# A helical minibinder for a Brevundimonas GIY-YIG nuclease family protein

Target, the nuclease family protein or possibly one domain of it: MAWVPGSAAPPRNDGKGEGLLRNPDAIIAAYIMASRRNGTIYTGVTSDLHDRVWKHKLGTYRGFTDAHCCKGLVWFEPHLGMTEAIAREKQIKKWRRAWKLELIEAANPVWEDLAADWYG

Starting binder, 92 residues: MSLSERFREFLRLRSEYRKNKKPTKALLASLYKFLKEIKNYDLDEIKKYAKRIPSDILSKLDDPDSISFKDFARVMNFIQAAYVYMMRKKKQ

This is the structural model for those sequences.
């Protein structure tokens, strides 16, 4: 299991802030990162899309996306909860590459980084 | 109703769309309301996504049989991108 925020045990609460348990404005989503148009792609799921995409761009995750420079957000799909987002992410991960490309290109045919203006 | 409450209602209605393989009238109404609301935000950064939206999109959102899948996907993608961008901007 790669990541499940809000699992059975909440994180340790150092500062009494609700932000340590959850951010009510955070975007729960399944998403796809890419290295370039028709390049290496990575499918993920997160309870906080802005934070997760930022960490991918910084290379904080030492793994697939950092090793393959998958730092452009080419697709995402918000969900009401993590159960739905995880189910969607698992579905997409099983698809053939051609189907993943079709999913991306239906709304983002030029593989634009959808997060290009998020961190400025 | 707040923008976040409107977006959550959109997400609920979107799940019904996937069961039926075409948009419901309720989902189209949700997109219509969301589009009307975000036109009140002058956010240059999201306007690039709006250029992909047909200029007559509001009239197409009244009829599930008249909107093409491509136009519907573009509207959904724009709404989702705009909302996510606006929530990030609020965190700055």
């Amino acid at each position: 299991m790669a990541w499940v925020p809000g699992s059975a045990a909440p994180p340790r609460n150092d500062g009494k802030g609700e932000g340590l348990l959850r951010n009510p404005d955070a975007i729960i989503a399944a998403y796809i990162m890419a290295s370039r148009r028709n390049g290496t792609i990575y499918t993920g799921v997160t309870s906080d899309l802005h934070d997760r995409v930022w960490k991918h761009k910084l290379g904080t995750y030492r793994g697939f996306t950092d090793a393959h420079c998958c730092k452009g957000l080419v697709w995402f799909e918000p969900h009401l909860g993590m159960t739905e987002a995880i189910a969607r992410e698992k579905q997409i991960k099983k698809w053939r590459r051609a189907w993943k490309l079709e999913l991306i290109e239906a709304a983002n045919p030029v593989w634009e980084d959808l997060a290009a203006d998020w961190y400025g | 109703m707040s923008l976040s409450e409107r977006f959550r209602e959109f997400l609920r209605l979107r799940s019904e769309y996937r069961k039926n393989k075409k948009p419901t009238k309720a989902l189209l109404a949700s997109l219509y309301k969301f589009l009307k609301e975000i036109k009140n935000y002058d956010l240059d950064e999201i306007k690039k996504y709006a250029k992909r939206i047909p200029s007559d999109i509001l009239s197409k959102l009244d009829d599930p049989d008249s909107i093409s899948f491509k136009d519907f996907a573009r509207v959904m993608n724009f709404i989702q991108a705009a909302y996510v961008y606006m929530m990030r901007k609020k965190k700055q």

The site centers on a target strand carrying Phe76, Glu77 and Pro78, which binder helices 1 and 5 approach. Helix 5 also reaches the target's Ile27, His50 and Trp118, while helix 3 faces a loop bearing the acidic Glu112 and Asp117.

All structures and changes in binding are computed, and none is confirmed by measurement. Each mutant is built on and compared with the template, the best design so far. Substitutions always refer to the binder.

## Helix 1 and its neighbors across the site

Introduced into the starting template, F7A/R88K produces a large predicted loss in binding. In the template, Phe7 of helix 1 rests on target Pro78, and Arg88 of helix 5 lies against target His50, Trp118 and Tyr119, hydrogen bonding to the Trp118 backbone. Alanine removes a ring suited to covering proline, while lysine keeps the charge. The mutant cannot be placed reliably, so its contacts are unknown.

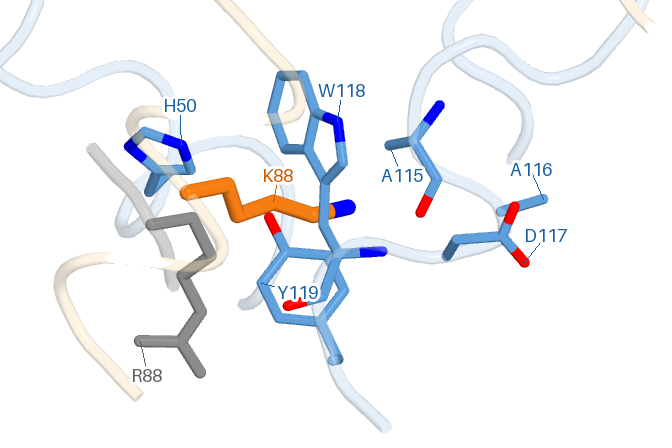
R88K overlaid on the template's pose near target His50, Trp118 and Tyr119, with the old side chain gray, the new one orange and target residues blue. Only one of the repeated predictions is pictured each time, with dashes for its possible hydrogen bonds; the discussion ignores those that don't recur across predictions.

With F7Y/V84W included, the binder is expected to fall far below the template. Tyrosine adds a hydroxyl to the ring facing Pro78. Val84, on helix 5, nestles among target Ile27, His50, Phe76 and Trp118, where tryptophan may be too large, though no dependable pose emerges to show it.

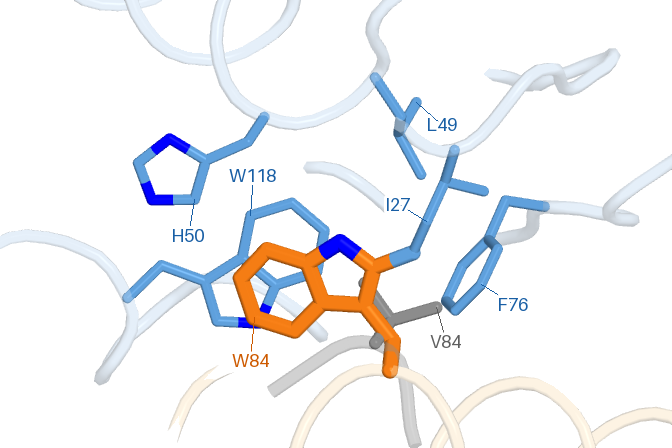
V84W among target Ile27, His50, Phe76 and Trp118.

F7L/R52K weakens predicted affinity. Leucine keeps position 7 nonpolar but loses the flat ring. Lysine shortens Arg52 of helix 3, which forms a salt bridge with target Glu112 and a hydrogen bond to the Ala107 backbone. The binding mode becomes uncertain, and either substitution could be responsible.

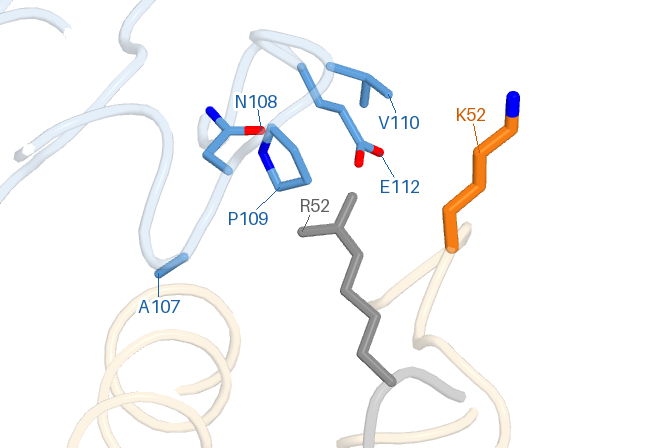
R52K overlaid on the template's pose near target Ala107 and Glu112.

Putting R8M/K48I into the template causes a large computed loss in binding. Arg8 of helix 1 leans on target Leu80, and Lys48 of helix 3 pairs with target Asp117. Both positive charges disappear, which may suit this acidic site poorly, but the modelled complex is too uncertain to tell.

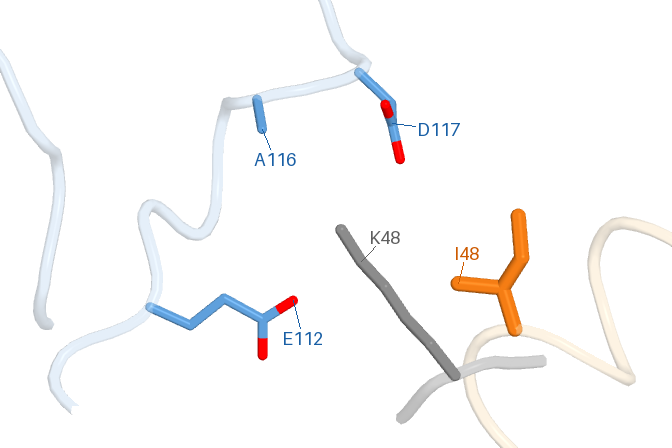
K48I overlaid on the template's pose near target Glu112, Ala116 and Asp117.

Carrying R8S/R14I, the binder is predicted to underperform the template by a wide margin. Serine offers little surface to Leu80, and isoleucine cannot repeat the hydrogen bond that Arg14, lying along target Glu77, donates to the Pro78 backbone. These explanations are inferences, since the mutant finds no convincing position.

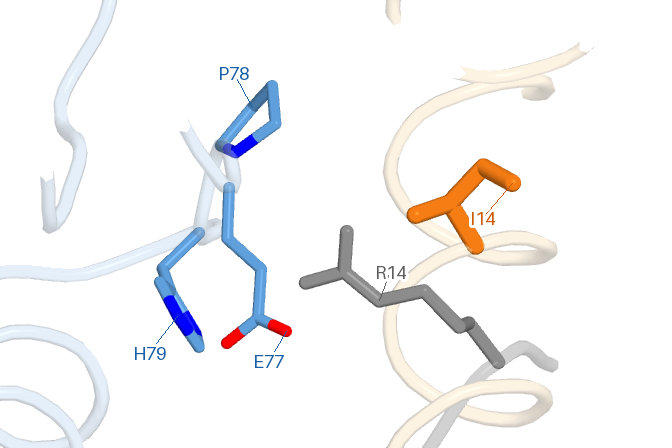
R14I beside target Glu77, Pro78 and His79.

L11F/R88Q sharply weakens modelled affinity. Leu11 of helix 1 fits against target Pro78, His79 and Leu80, where phenylalanine may be too bulky. Glutamine takes the charge and some reach from position 88. The docking is unreliable, and the two effects cannot be separated.

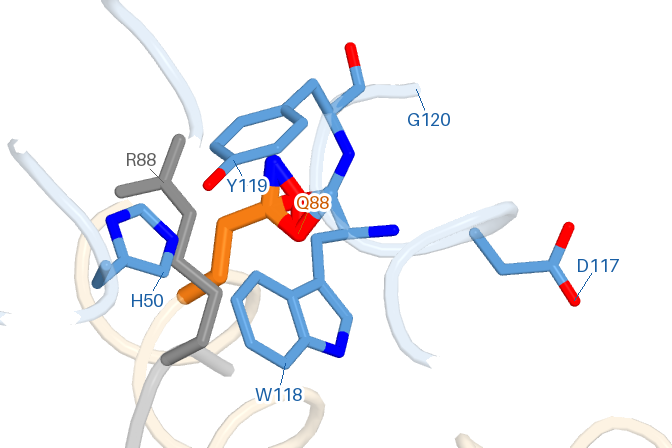
R88Q near target His50, Trp118 and Tyr119.

Introduced into the template, L11V/Y49R produces a predicted gain in binding. The smaller Val11 keeps leucine's partners, Pro78, His79 and Leu80. On helix 3, Tyr49 hydrogen bonds to the target's Leu114 backbone, whereas Arg49 only grazes Leu114 and Asp117, and binder Lys48 loses its salt bridge.

The new contacts arise on helix 5, where Ala81 and Tyr85 engage target Trp118 and Arg88 pairs with target Asp48. The benefit may therefore come from a small resettling of the binder. This mutant becomes the template.

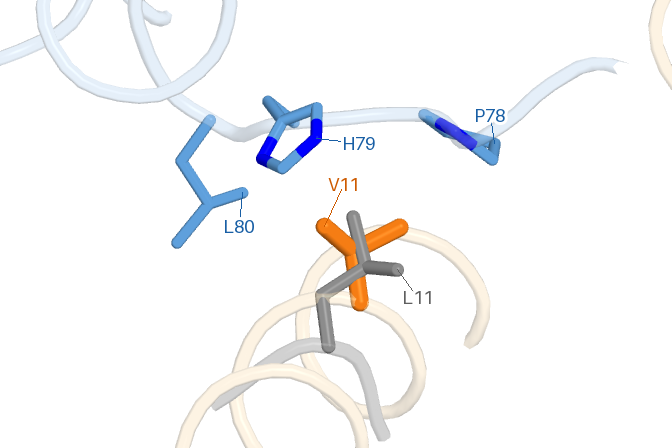
L11V against target Pro78, His79 and Leu80.

## Helix 5 and the central strand

With R74H/Q80A present, the binder is expected to trail the template badly. On helix 5, Arg74 meets target Ala107, and Gln80 spans Phe76 and Pro78. Histidine is shorter and mostly neutral, and alanine has no polar group to offer the strand. No trustworthy pose shows which matters more.

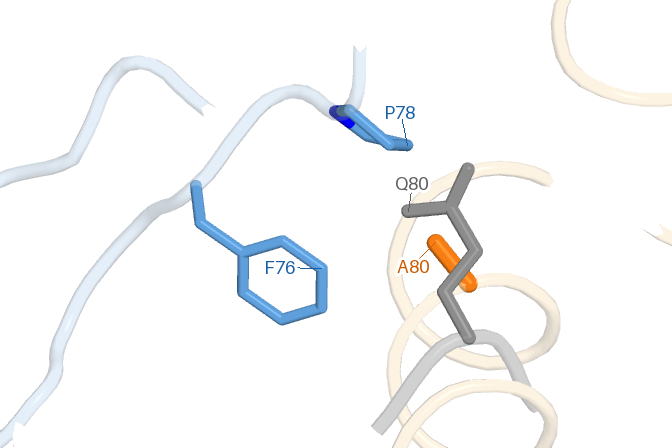
Q80A beside target Phe76 and Pro78.

R8F/V84K greatly weakens predicted affinity. Phenylalanine replaces the flexible arginine beside target Leu80, and lysine brings a long, charged chain into the largely nonpolar hollow around Val84. Burying that charge would probably be costly, although the mutant's placement is unresolved.

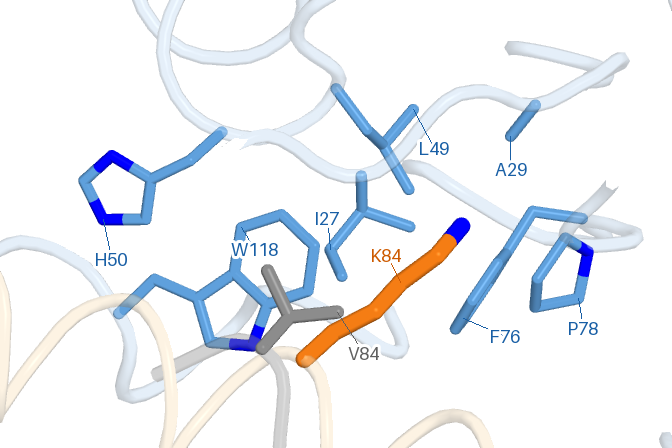
V84K overlaid on the template's pose among target Ile27, His50, Phe76 and Trp118.

Added to the template, R14Q/K91R produces a computed gain in binding. Arg14 by now only brushes Pro78, and Gln14 has no persistent partner, so little is given up. At the end of helix 5, Arg91 keeps lysine's salt bridge with target Asp25 and adds a hydrogen bond to Asn23. Arginine's broader head group plausibly helps it serve both. The two substitutions are carried forward.

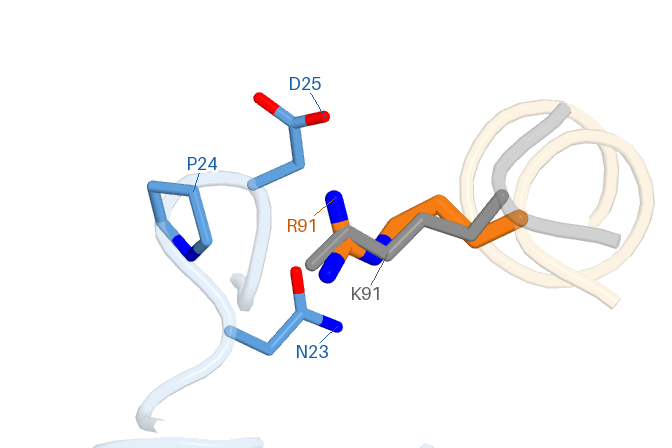
K91R near target Asn23, Pro24 and Asp25.

With R18I/Q80S included, the binder is predicted to underperform the template. Ile18 on helix 1 still touches target Glu77 but cannot form arginine's salt bridge, and binder Arg8 loses contact with Leu80. Ser80 retains glutamine's contacts with Phe76 and Pro78, making the lost charge pair the likelier cause.

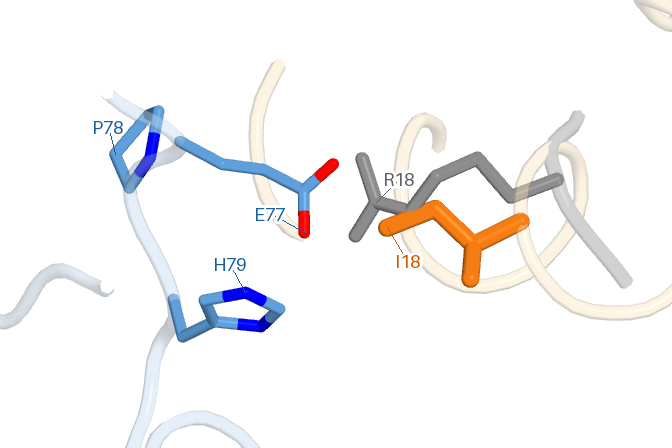
R18I beside target Glu77, Pro78 and His79.

N77Q/V84A improves modelled affinity. Asn77 on helix 5 scarcely reaches the target, but the longer Gln77 hydrogen bonds to the Phe76 backbone and lies against Trp75, Ala107 and Leu114. Ala84 gives up valine's contacts with Ile27 and Phe76, keeps Trp118 and makes a backbone hydrogen bond to His50.

Binder Arg88 trades a hydrogen bond to His50 for packing against Trp118 and Tyr119, and Lys70 reaches target Ala106, while Phe7 leaves Ile27 and Ala81 loses its bond to Trp118. A smaller residue at 84 may let the helix settle as Gln77 anchors it. The mutant becomes the template.

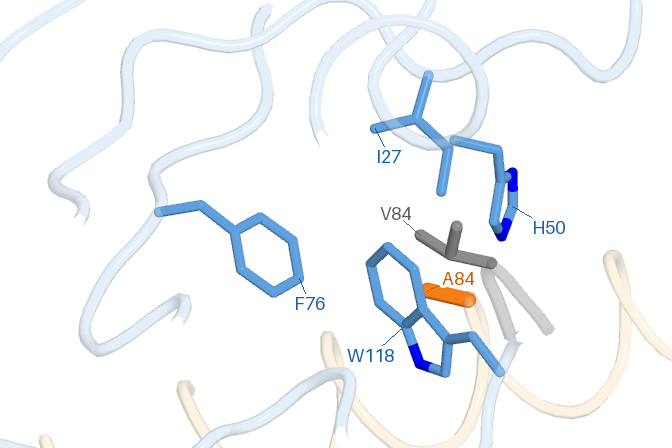
V84A among target Ile27, His50, Phe76 and Trp118.

Introduced into this template, A73V/M87D produces a large predicted loss in binding. On helix 5, Ala73 sits against target Ala106 and Ala107, and Met87 against Asp25. Neither replacement holds a lasting contact, and binder Arg8, Arg49 and Lys70 also lose interactions. Valine may crowd a close fit, while aspartate may be repelled by Asp25.

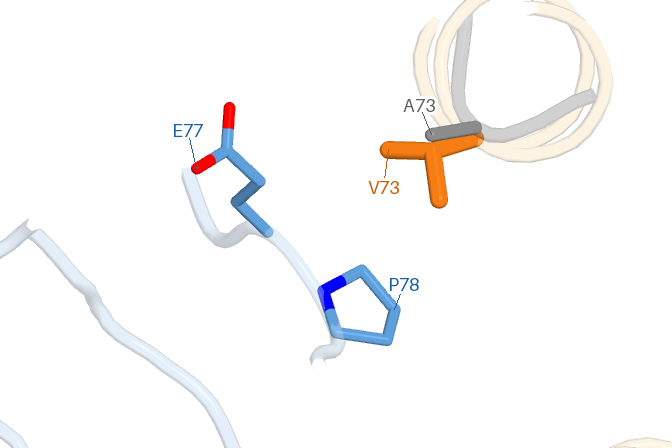
A73V near target Glu77 and Pro78, with the previous binder laid onto the mutant's pose.

With Q80I/R91V present, the binder is expected to do far worse than the template. Ile80 still touches Phe76 and Pro78 but drops the hydrogen bond that Gln80 now makes to the Phe76 backbone, and binder Ala81 leaves Leu114. Arg91 has only fleeting contacts in this template, and Val91 has no stable ones. These changes seem modest for such a loss; a branched residue at 80 or the missing charge near Asp25 may contribute.

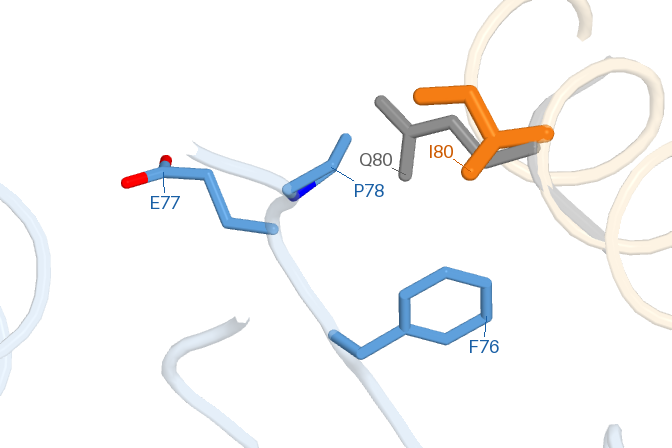
Q80I beside target Phe76, Glu77 and Pro78.

## The target's C-terminal loop

R52H/R88K leaves predicted affinity essentially unchanged. His52 exchanges the salt bridge with target Glu112 for contact with Val110, and binder Lys70 slips off Ala106. Lys88 reproduces arginine's contacts with His50, Trp118 and Tyr119, including the backbone hydrogen bond. That points toward F7A as the problem in F7A/R88K, though the templates differ. Neither substitution is adopted.

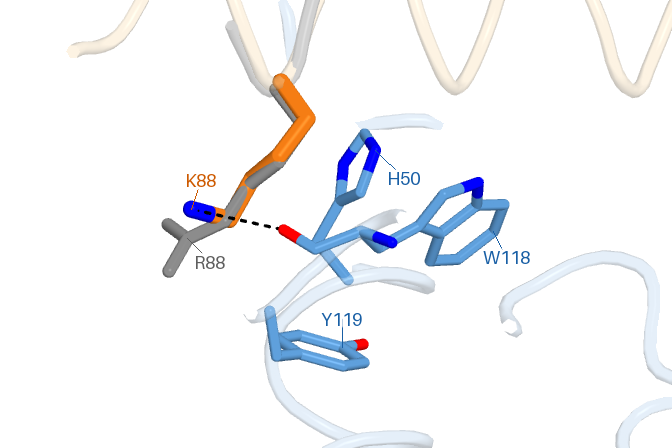
R88K against target His50, Trp118 and Tyr119.

Bringing Q80S/A81T into the template yields a computed gain in binding. Ser80 stays against Phe76 and Pro78 without glutamine's hydrogen bond, so losing that bond is tolerable. Thr81, on the same helix, keeps alanine's contact with target Leu114 and may fill the space better. Binder Arg49 gains a salt bridge with Glu112, while Lys70 loses Ala106. Both substitutions enter the template, and the result strengthens the suspicion that R18I harmed the earlier Ser80 mutant.

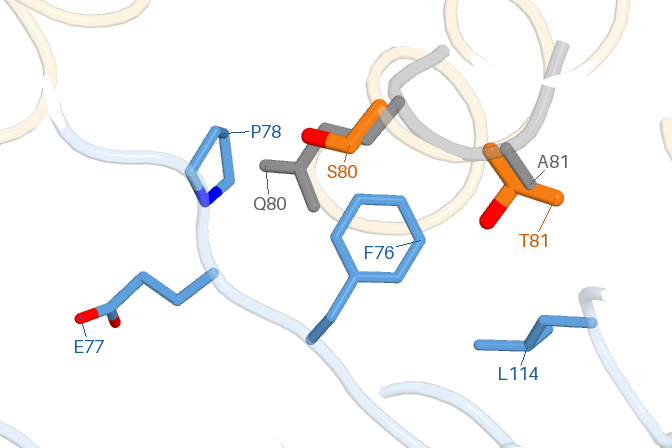
Q80S/A81T near target Phe76, Pro78 and Leu114.

With R49Q/T81A included, the binder is predicted to underperform the template. Arg49 now bridges target Glu112 and Asp117, lies against Leu114 and hydrogen bonds to its backbone, whereas neutral Gln49 merely skims Leu114. Ala81 has only glancing contact with Phe76 and Leu114. Both changes appear to loosen the hold on this loop, and the template is retained.

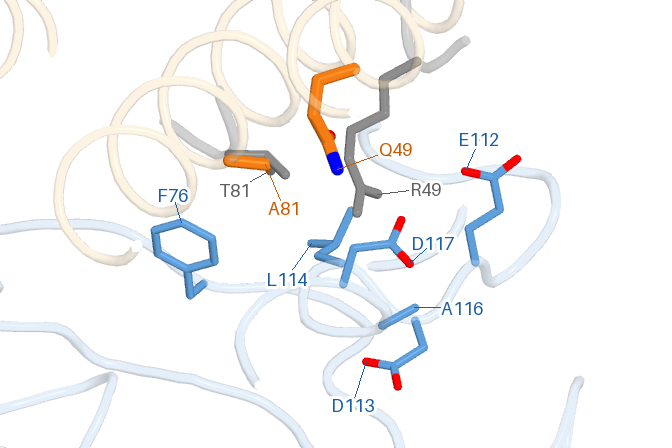
R49Q/T81A near target Glu112, Leu114 and Asp117.

## The complex and the target's preferences

The best design carries L11V/R14Q/Y49R/N77Q/Q80S/A81T/V84A/K91R. It is predicted to bind far better than the start, and its interface is modelled with confidence.

Final sequence: MSLSERFREFVRLQSEYRKNKKPTKALLASLYKFLKEIKNYDLDEIKKRAKRIPSDILSKLDDPDSISFKDFARVMQFISTAYAYMMRKKRQ

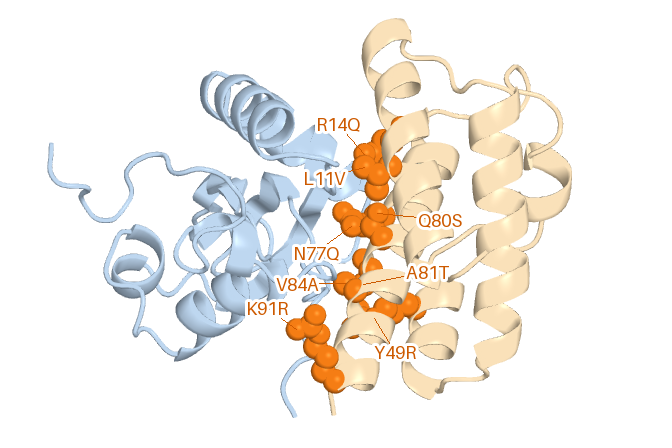
The whole final complex, with the target pale blue, the binder pale orange and side chains that differ from the start as orange spheres.

Because substitutions come in pairs, preferences at single positions remain inferences. On helix 5, the predictions favor compact residues: Ala73 against target Ala106 and Ala107, Ser80 over Phe76 and Pro78, Thr81 against Leu114, and Ala84 by His50 and Trp118. Gln77 supplies the reach to hydrogen bond with the strand's backbone, and position 88 suits a long cation, arginine or lysine, against Trp118 and Tyr119.

On helix 1, they favor keeping Phe7 on target Pro78 and Arg8 on Leu80, with a modest aliphatic residue at 11. Gln14 suffices to hydrogen bond to the Pro78 backbone in the final model.

Around the edge, the predictions favor positive charge facing the target's acids: Arg18 for Glu77, Arg49 for Glu112 and Asp117, and a basic end to helix 5. There, binder Lys90 rather than Arg91 pairs with Asp25 in the final model. The salt bridge from position 52 appears more dispensable.

The predictions argue against bulk or charge at 84, phenylalanine at 11, valine at 73, isoleucine at 80, an acid facing Asp25, and removing the positive charge at 18 or 49.